A nanobody against a bacterial SMI1/KNR4 family protein

Our target is a bacterial protein of the SMI1/KNR4 family, and the sequence here may represent just one domain of it.

Target sequence: MDFETFRKAIKKEKTEKPILFELEHDDIPTMKDVIAFHKQYQILLPEKYIQVLLNFGGGYFGYANIYSIDKDSYFFIFNHNPVKVENLLFIADNGCGDYYALRVDNNKCSDKIVFYEHESNTVQDTDFSDILEYLVKVGLHQQ

The binder is a nanobody, numbered sequentially along its chain rather than by an antibody convention.

Starting sequence: EVQLVESGGGLVQAGGSLRLSCVASGINIKDNPIAWYRQPPGNERDWVATILGDQEFYADSVKGRFTVSRDNAKNTLYLQMNSLEPEDTATYYCWDYDNDIWGQGTLVTVSS

Predicted starting complex, target first:
């Protein structure tokens, strides 16, 4: 999904269901904050993920969430990755112990979203090619 | 000692293009984040574009019109500015995150 299509989906949903955008989220980070995060943690988040944070912040997004780079936030991404699952970075959860994640190779995250199921300890592919599809389909209940 | 020298600014008509350069010394731009900022007359400095790792980031106001790039062999960061608008009129700076060092800036004026 391109970012223009994502903005249109948000604009439509804000008009139809504004309450979905009144949920708890972080303040909008600056690009300086993004650079600081990269330098400190040596992990490169997908460009679309960073664009979501720069435009909307981390936290709740409709019926979904997305973790943030604000180390003082409840939503801080490394508060939700206390035990590393090899080659995965958890970026969101379903509130039931399962996670949406990115595969990590040489500190670089893949764009495609996978699902970690805690009861079976399994990783499943999703139909979400990027974070924008995740947020639209899960967060906004759109296609 | 770290130094950043911007160049390539000038006067251009709306719809025109310019290419800015930021030559760095005392650091390797491959390993140290360098960003483009601009200061419109009478305003604060605003972020424009940055490269982190192999990814490019742009402020919404310039996305699709500006391209940031680097040449690691020349230790130089570039900003290609296309479809320039009068609102792009500013002094353009490069900024080194690690040392909090700014260049002297290069003035870009876009006439209508």

The site on the target is mostly helical. One stretch presents Met31, Lys32, Ile35, Ala36, His38 and Lys39, and a loop carrying Leu44 leads into another with Glu47, Ile50 and Gln51. The target's Arg7 and Lys108 add further charges. All the structures and binding effects we discuss are inferred by computation, not observed in experiments. Each design makes one replacement in the template, meaning the best sequence so far, and is compared with it.

We begin with p.Gly53Val in CDR2, where the glycine only grazes the target's His38 and Leu44. The replacement is computed to be favorable. Valine rests against both residues, although the binder's Gln55 loses touch with Leu44. A small hydrophobic side chain probably covers surface that glycine leaves bare. Val53 joins the template.

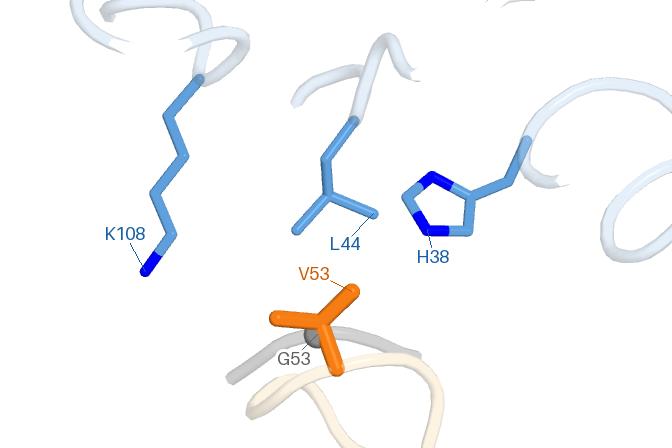
In this view of p.Gly53Val, the old residue is gray, the new side chain orange, and the target's His38, Leu44 and Lys108 blue. In every panel, a dashed line is a polar contact in that particular model; the discussion ignores those that don't recur across predictions.

Over in CDR3, p.Tyr97Glu replaces a ring that lies across the target's Lys32, Ile35, Ala36 and Lys39. This design is computed to be strongly unfavorable. Glutamate reaches only Lys32 and Ile35, and the binder's Pro33 and Leu52 both come away from Ile35. Despite the nearby lysines, a charged chain seems a poor substitute for a broad aromatic face.

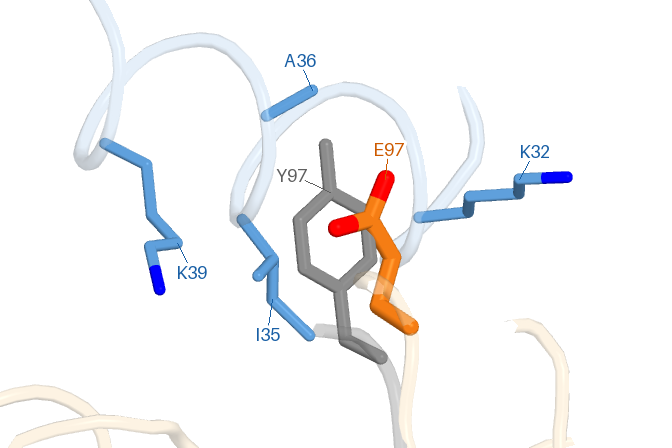
Here is p.Tyr97Glu with the target's Lys32, Ile35, Ala36 and Lys39.

Next door, p.Asp98Ser changes a residue that forms a salt bridge with the target's Lys39. The computed effect is unfavorable. Serine hardly reaches the lysine, and although the backbone of the binder's Asp31 picks up a hydrogen bond to it, that apparently does not make up for the lost charge pair.

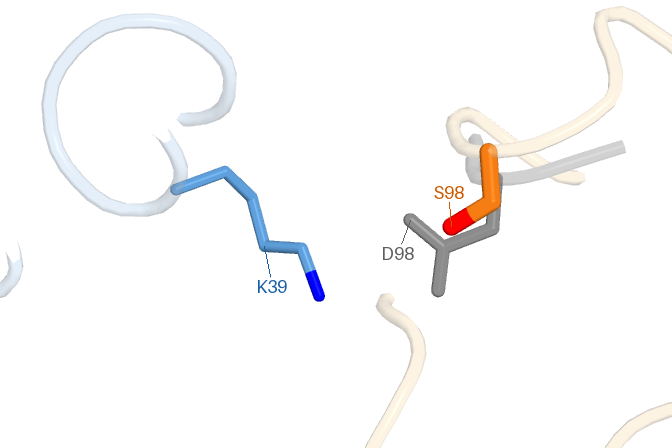
The replacement p.Asp98Ser appears with the target's Lys39.

In CDR1, p.Asp31Glu lengthens an acidic residue that, in the current template, merely brushes the target's Lys39. The design is computed to be neutral. Glutamate stays just as peripheral, so the extra reach seems to buy nothing, and we keep aspartate.

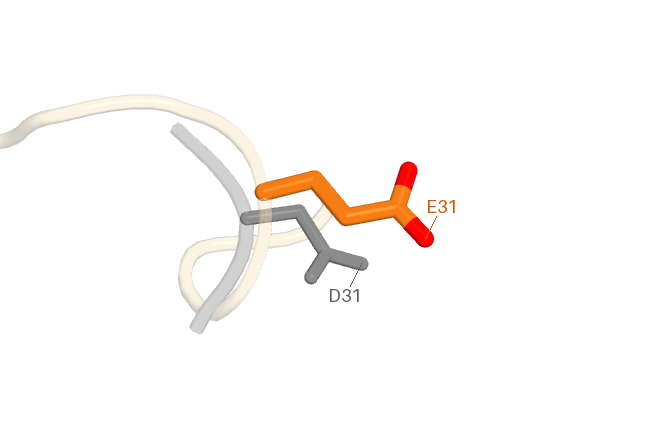
This is p.Asp31Glu, with no target residue near enough to be drawn.

Back in CDR2, p.Phe57Ile replaces a ring that contacts the target's Met31, Glu47 and Ile50. The change is computed to be favorable. Isoleucine keeps the hydrophobic partners, Met31 and Ile50, and lets go of Glu47. The binder's Leu52 loses Ile35, but its Gln55 regains Leu44 and hydrogen-bonds to the target backbone at Leu45 and Glu47. The smaller side chain may let the loop settle more closely. Ile57 is carried forward alongside Val53.

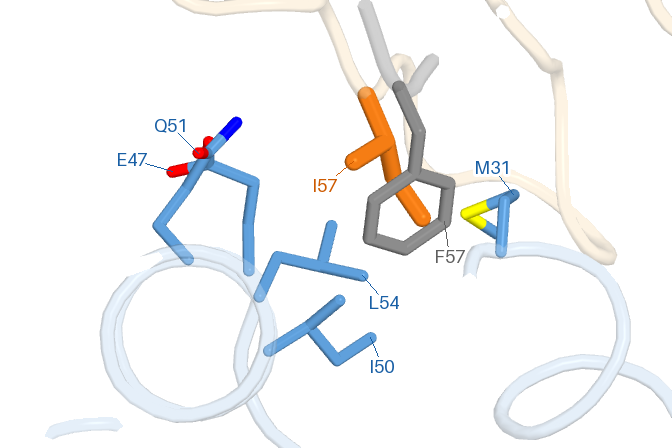
Around p.Phe57Ile we see the target's Met31, Glu47, Ile50, Gln51 and Leu54.

In the same loop, p.Leu52Val shortens a side chain that sits against the target's His38 and Leu44. The result is computed to be highly unfavorable. Valine still meets His38 but falls short of Leu44, probably leaving a gap in the hydrophobic packing.

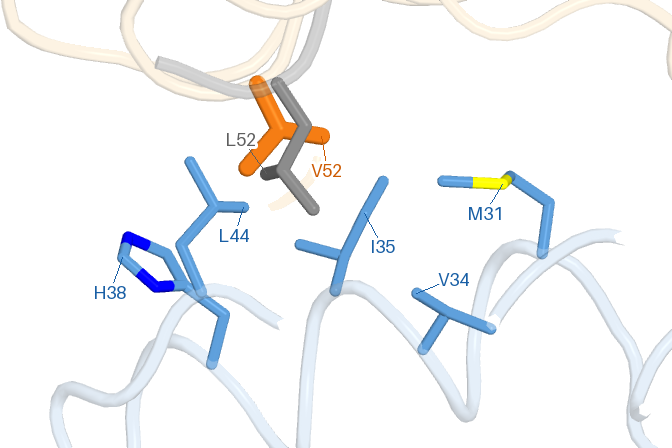
The target's Met31, Val34, Ile35, His38 and Leu44 surround p.Leu52Val.

With p.Pro33Phe, we change a CDR1 proline that touches the target's Ile35 and Lys39. Computed binding is essentially unchanged. Phenylalanine keeps those partners and adds His38, while the binder's Ile57 loses Met31. The gain and the loss may cancel, and proline stays.

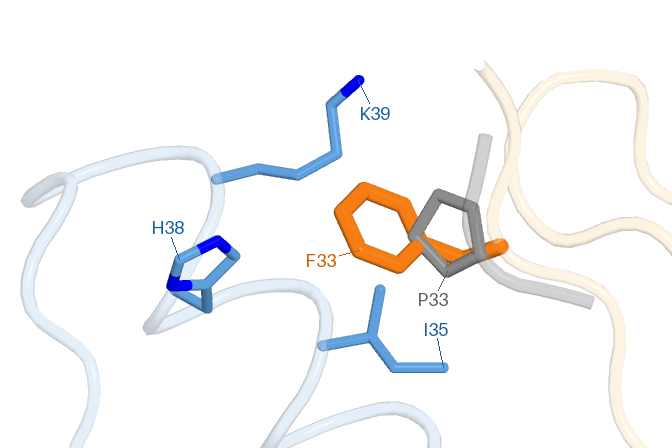
We see p.Pro33Phe beside the target's Ile35, His38 and Lys39.

The replacement p.Asp31Thr removes the charge from the CDR1 residue that skims the target's Lys39. It is computed to make no real difference. Threonine is as loosely involved as aspartate or glutamate, which suggests that this side chain contributes little. The template stands.

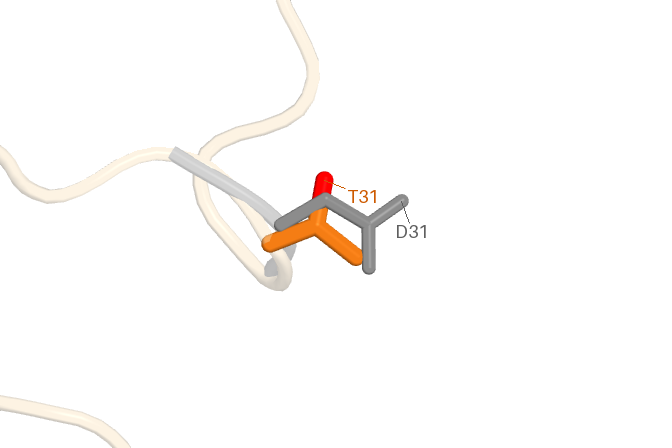
The view of p.Asp31Thr has no target residue within drawing range.

Now take p.Tyr97Asp, again at the ring spanning the target's Lys32, Ile35, Ala36 and Lys39. This one is computed to be unfavorable. Aspartate keeps Ile35 and forms a salt bridge with Lys39, but gives up Lys32 and Ala36. That bridge may be why the penalty is milder than with glutamate, yet neither acid appears to match the ring's coverage of the helix.

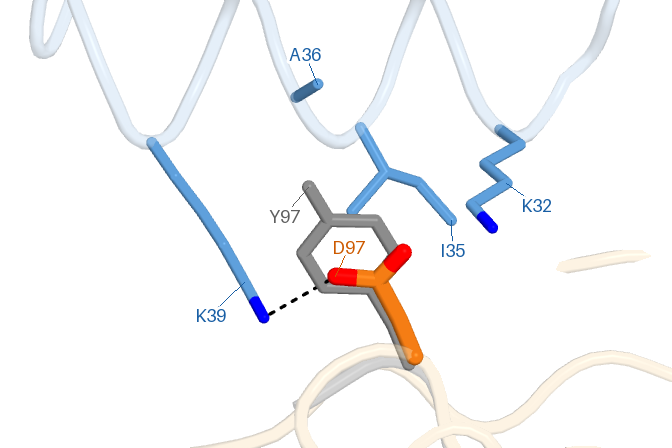
The target's Lys32, Ile35, Ala36 and Lys39 are drawn around p.Tyr97Asp.

At the start of CDR2, p.Thr50Leu enlarges a residue that leans on the target's Met31. The computed outcome is unfavorable. Leucine touches Ile35 as well as Met31, so the contacts alone do not explain the result. Perhaps the space suits a compact side chain better.

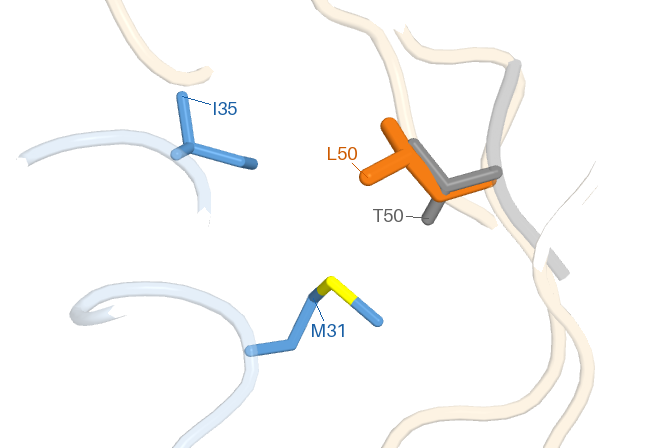
Here p.Thr50Leu is shown with the target's Met31 and Ile35.

Farther along, p.Tyr58Leu alters a residue whose backbone hydrogen-bonds to the target's Gln51. The replacement is computed to be neutral. The bond survives, as we might expect when the main chain makes it, and tyrosine remains in the template.

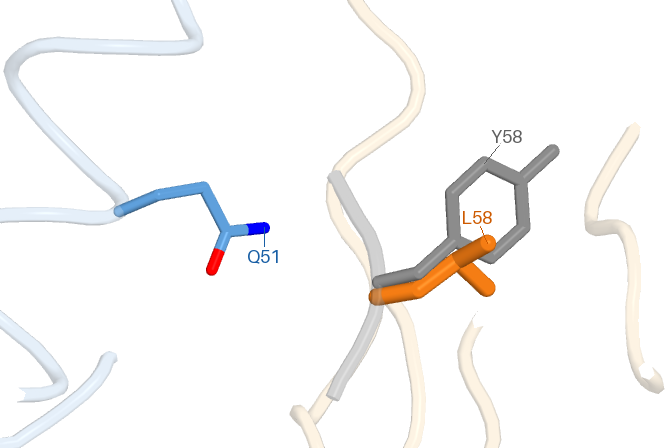
The target's Gln51 accompanies p.Tyr58Leu.

Then comes p.Asp54Ile, at a CDR2 aspartate that forms a salt bridge with the target's Lys108. Its effect is computed to be unfavorable. Isoleucine lies against the lysine but cannot pair with its charge, and the binder's Gln55 loses its hydrogen bond to the backbone of Glu47. Nonpolar contact is probably a poor trade for these polar interactions.

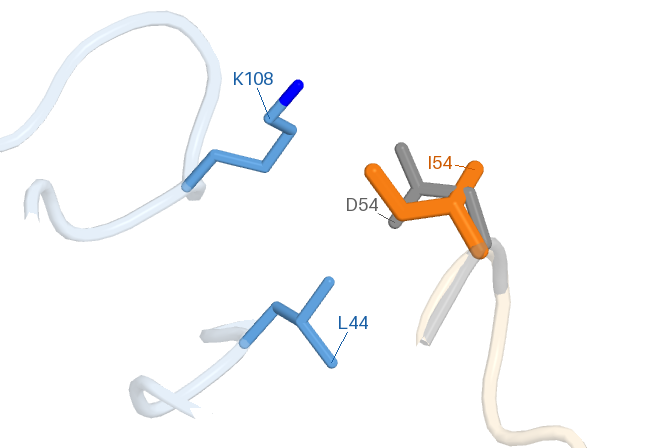
This close-up shows p.Asp54Ile with the target's Leu44 and Lys108.

With p.Leu52Tyr, we return to the leucine lodged against the target's His38 and Leu44. The design is computed to be strongly unfavorable. Tyrosine keeps both and reaches Lys39 too, but its neighbors suffer: the binder's Val53 loses His38, and Gln55 loses both its packing and its hydrogen bond with Glu47. The bulky ring likely pushes the loop out of place.

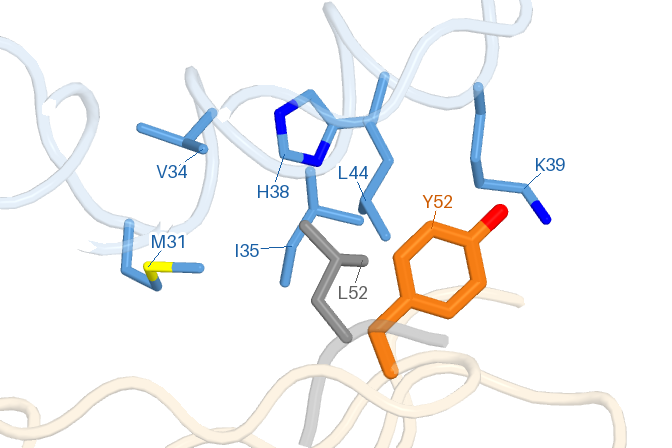
Around p.Leu52Tyr lie the target's Met31, Val34, Ile35, His38, Lys39 and Leu44.

In CDR3, p.Trp95Tyr swaps one aromatic for another where tryptophan rests on the target's Lys32. The computed effect is negligible. Tyrosine holds the same contact, while the binder's Leu52 regains Ile35 and its Tyr97 loses Ala36. Either ring seems able to cover the lysine's hydrocarbon chain, and we retain tryptophan.

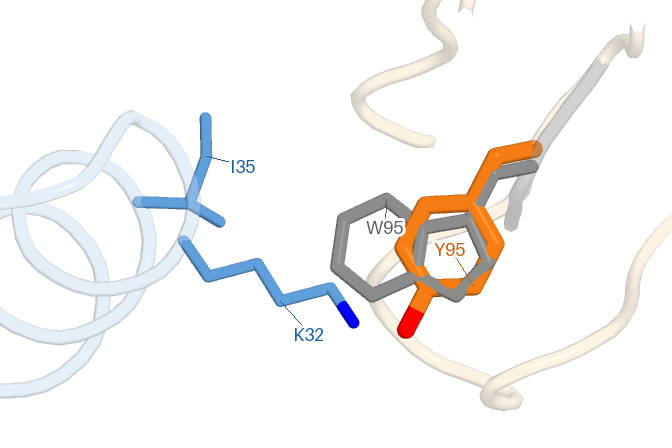
The replacement p.Trp95Tyr is pictured with the target's Lys32 and Ile35.

Consider p.Pro33Trp, at the CDR1 proline that meets the target's Ile35 and Lys39. It is computed to be unfavorable. Tryptophan keeps Ile35 but loses Lys39. Since phenylalanine is tolerated here, the likely trouble is the size or shape of this larger ring system, rather than the loss of proline itself.

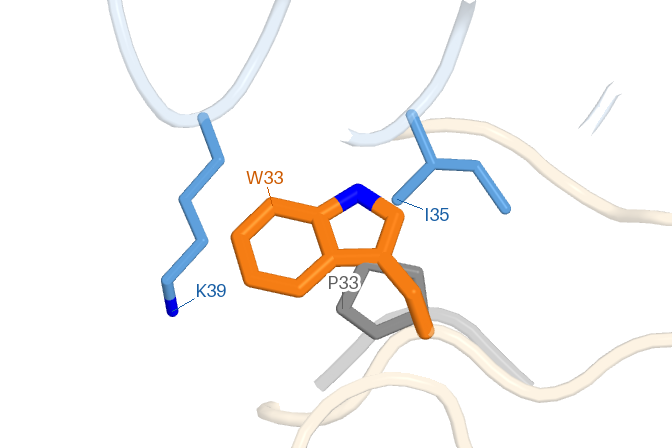
Here we have p.Pro33Trp and the target's Ile35 and Lys39.

The replacement p.Leu52Phe puts a ring without a hydroxyl where leucine contacts the target's His38 and Leu44. The change is computed to be unfavorable. Phenylalanine keeps both and adds Met31, Val34, Ile35 and Ile50, yet the binder's Gln55 again loses its hydrogen bond to the backbone of Glu47. Touching more is evidently not enough. With valine apparently too short and both rings disturbing the loop, leucine looks like the closest fit among those tried.

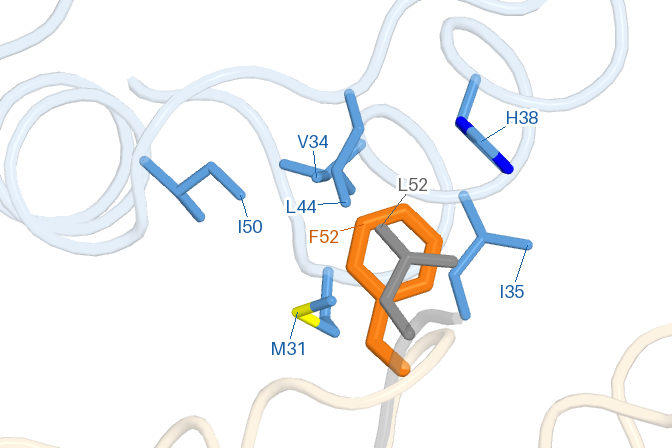
The target's Met31, Val34, Ile35, His38, Leu44 and Ile50 frame p.Leu52Phe.

In p.Tyr58Asn, a small polar side chain goes where the binder's backbone bonds to the target's Gln51. This design is computed to be on a par with the template, which we keep. The hydrogen bond persists, as it does with leucine, so the side chain seems to matter little.

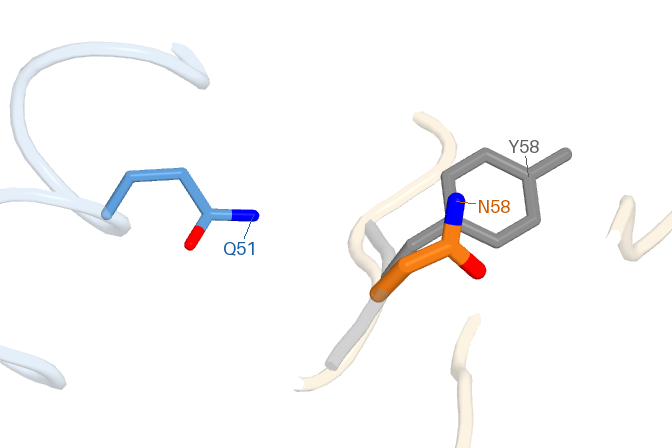
We see p.Tyr58Asn next to the target's Gln51.

The best design overall therefore carries p.Gly53Val and p.Phe57Ile. It is computed to be far more favorable than the starting nanobody, and its interface is predicted with confidence.

Final sequence: EVQLVESGGGLVQAGGSLRLSCVASGINIKDNPIAWYRQPPGNERDWVATILVDQEIYADSVKGRFTVSRDNAKNTLYLQMNSLEPEDTATYYCWDYDNDIWGQGTLVTVSS

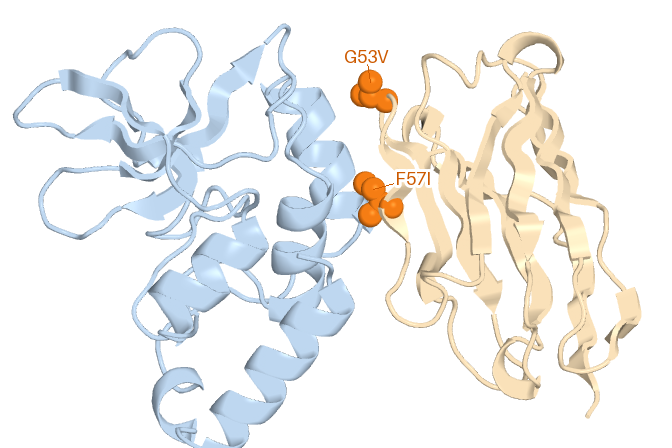
The whole final complex shows the target in pale blue and the binder in pale orange, with the side chains of Val53 and Ile57 as orange spheres.

So what does this target want from a binder? The predictions favor well-fitted aliphatic side chains in CDR2: Leu52 and Val53 against the target's His38 and Leu44, and Ile57 against its Met31 and Ile50, with a compact Thr50 beside Met31. That arrangement leaves the binder's Gln55 able to bond to the target backbone. In CDR3 they favor an aromatic Tyr97 across the helix, with tryptophan or tyrosine at position 95, and they favor the acidic Asp54 and Asp98 opposite the target's Lys108 and Lys39.

The modelled framework contributes too, though it goes untested: Trp47 meets the target's Met31 and Leu54, while Asp60 and Lys63 pair with its Arg7 and Glu47. Binder positions 31 and 58 tolerate the replacements tried, and position 33 accepts proline or phenylalanine. The predictions argue against shortening Leu52 or making it aromatic, putting leucine at 50 or tryptophan at 33, exchanging Tyr97 for an acid, and removing the charge at 54 or 98. Above all, they favor side chains that fill their space without displacing their neighbors.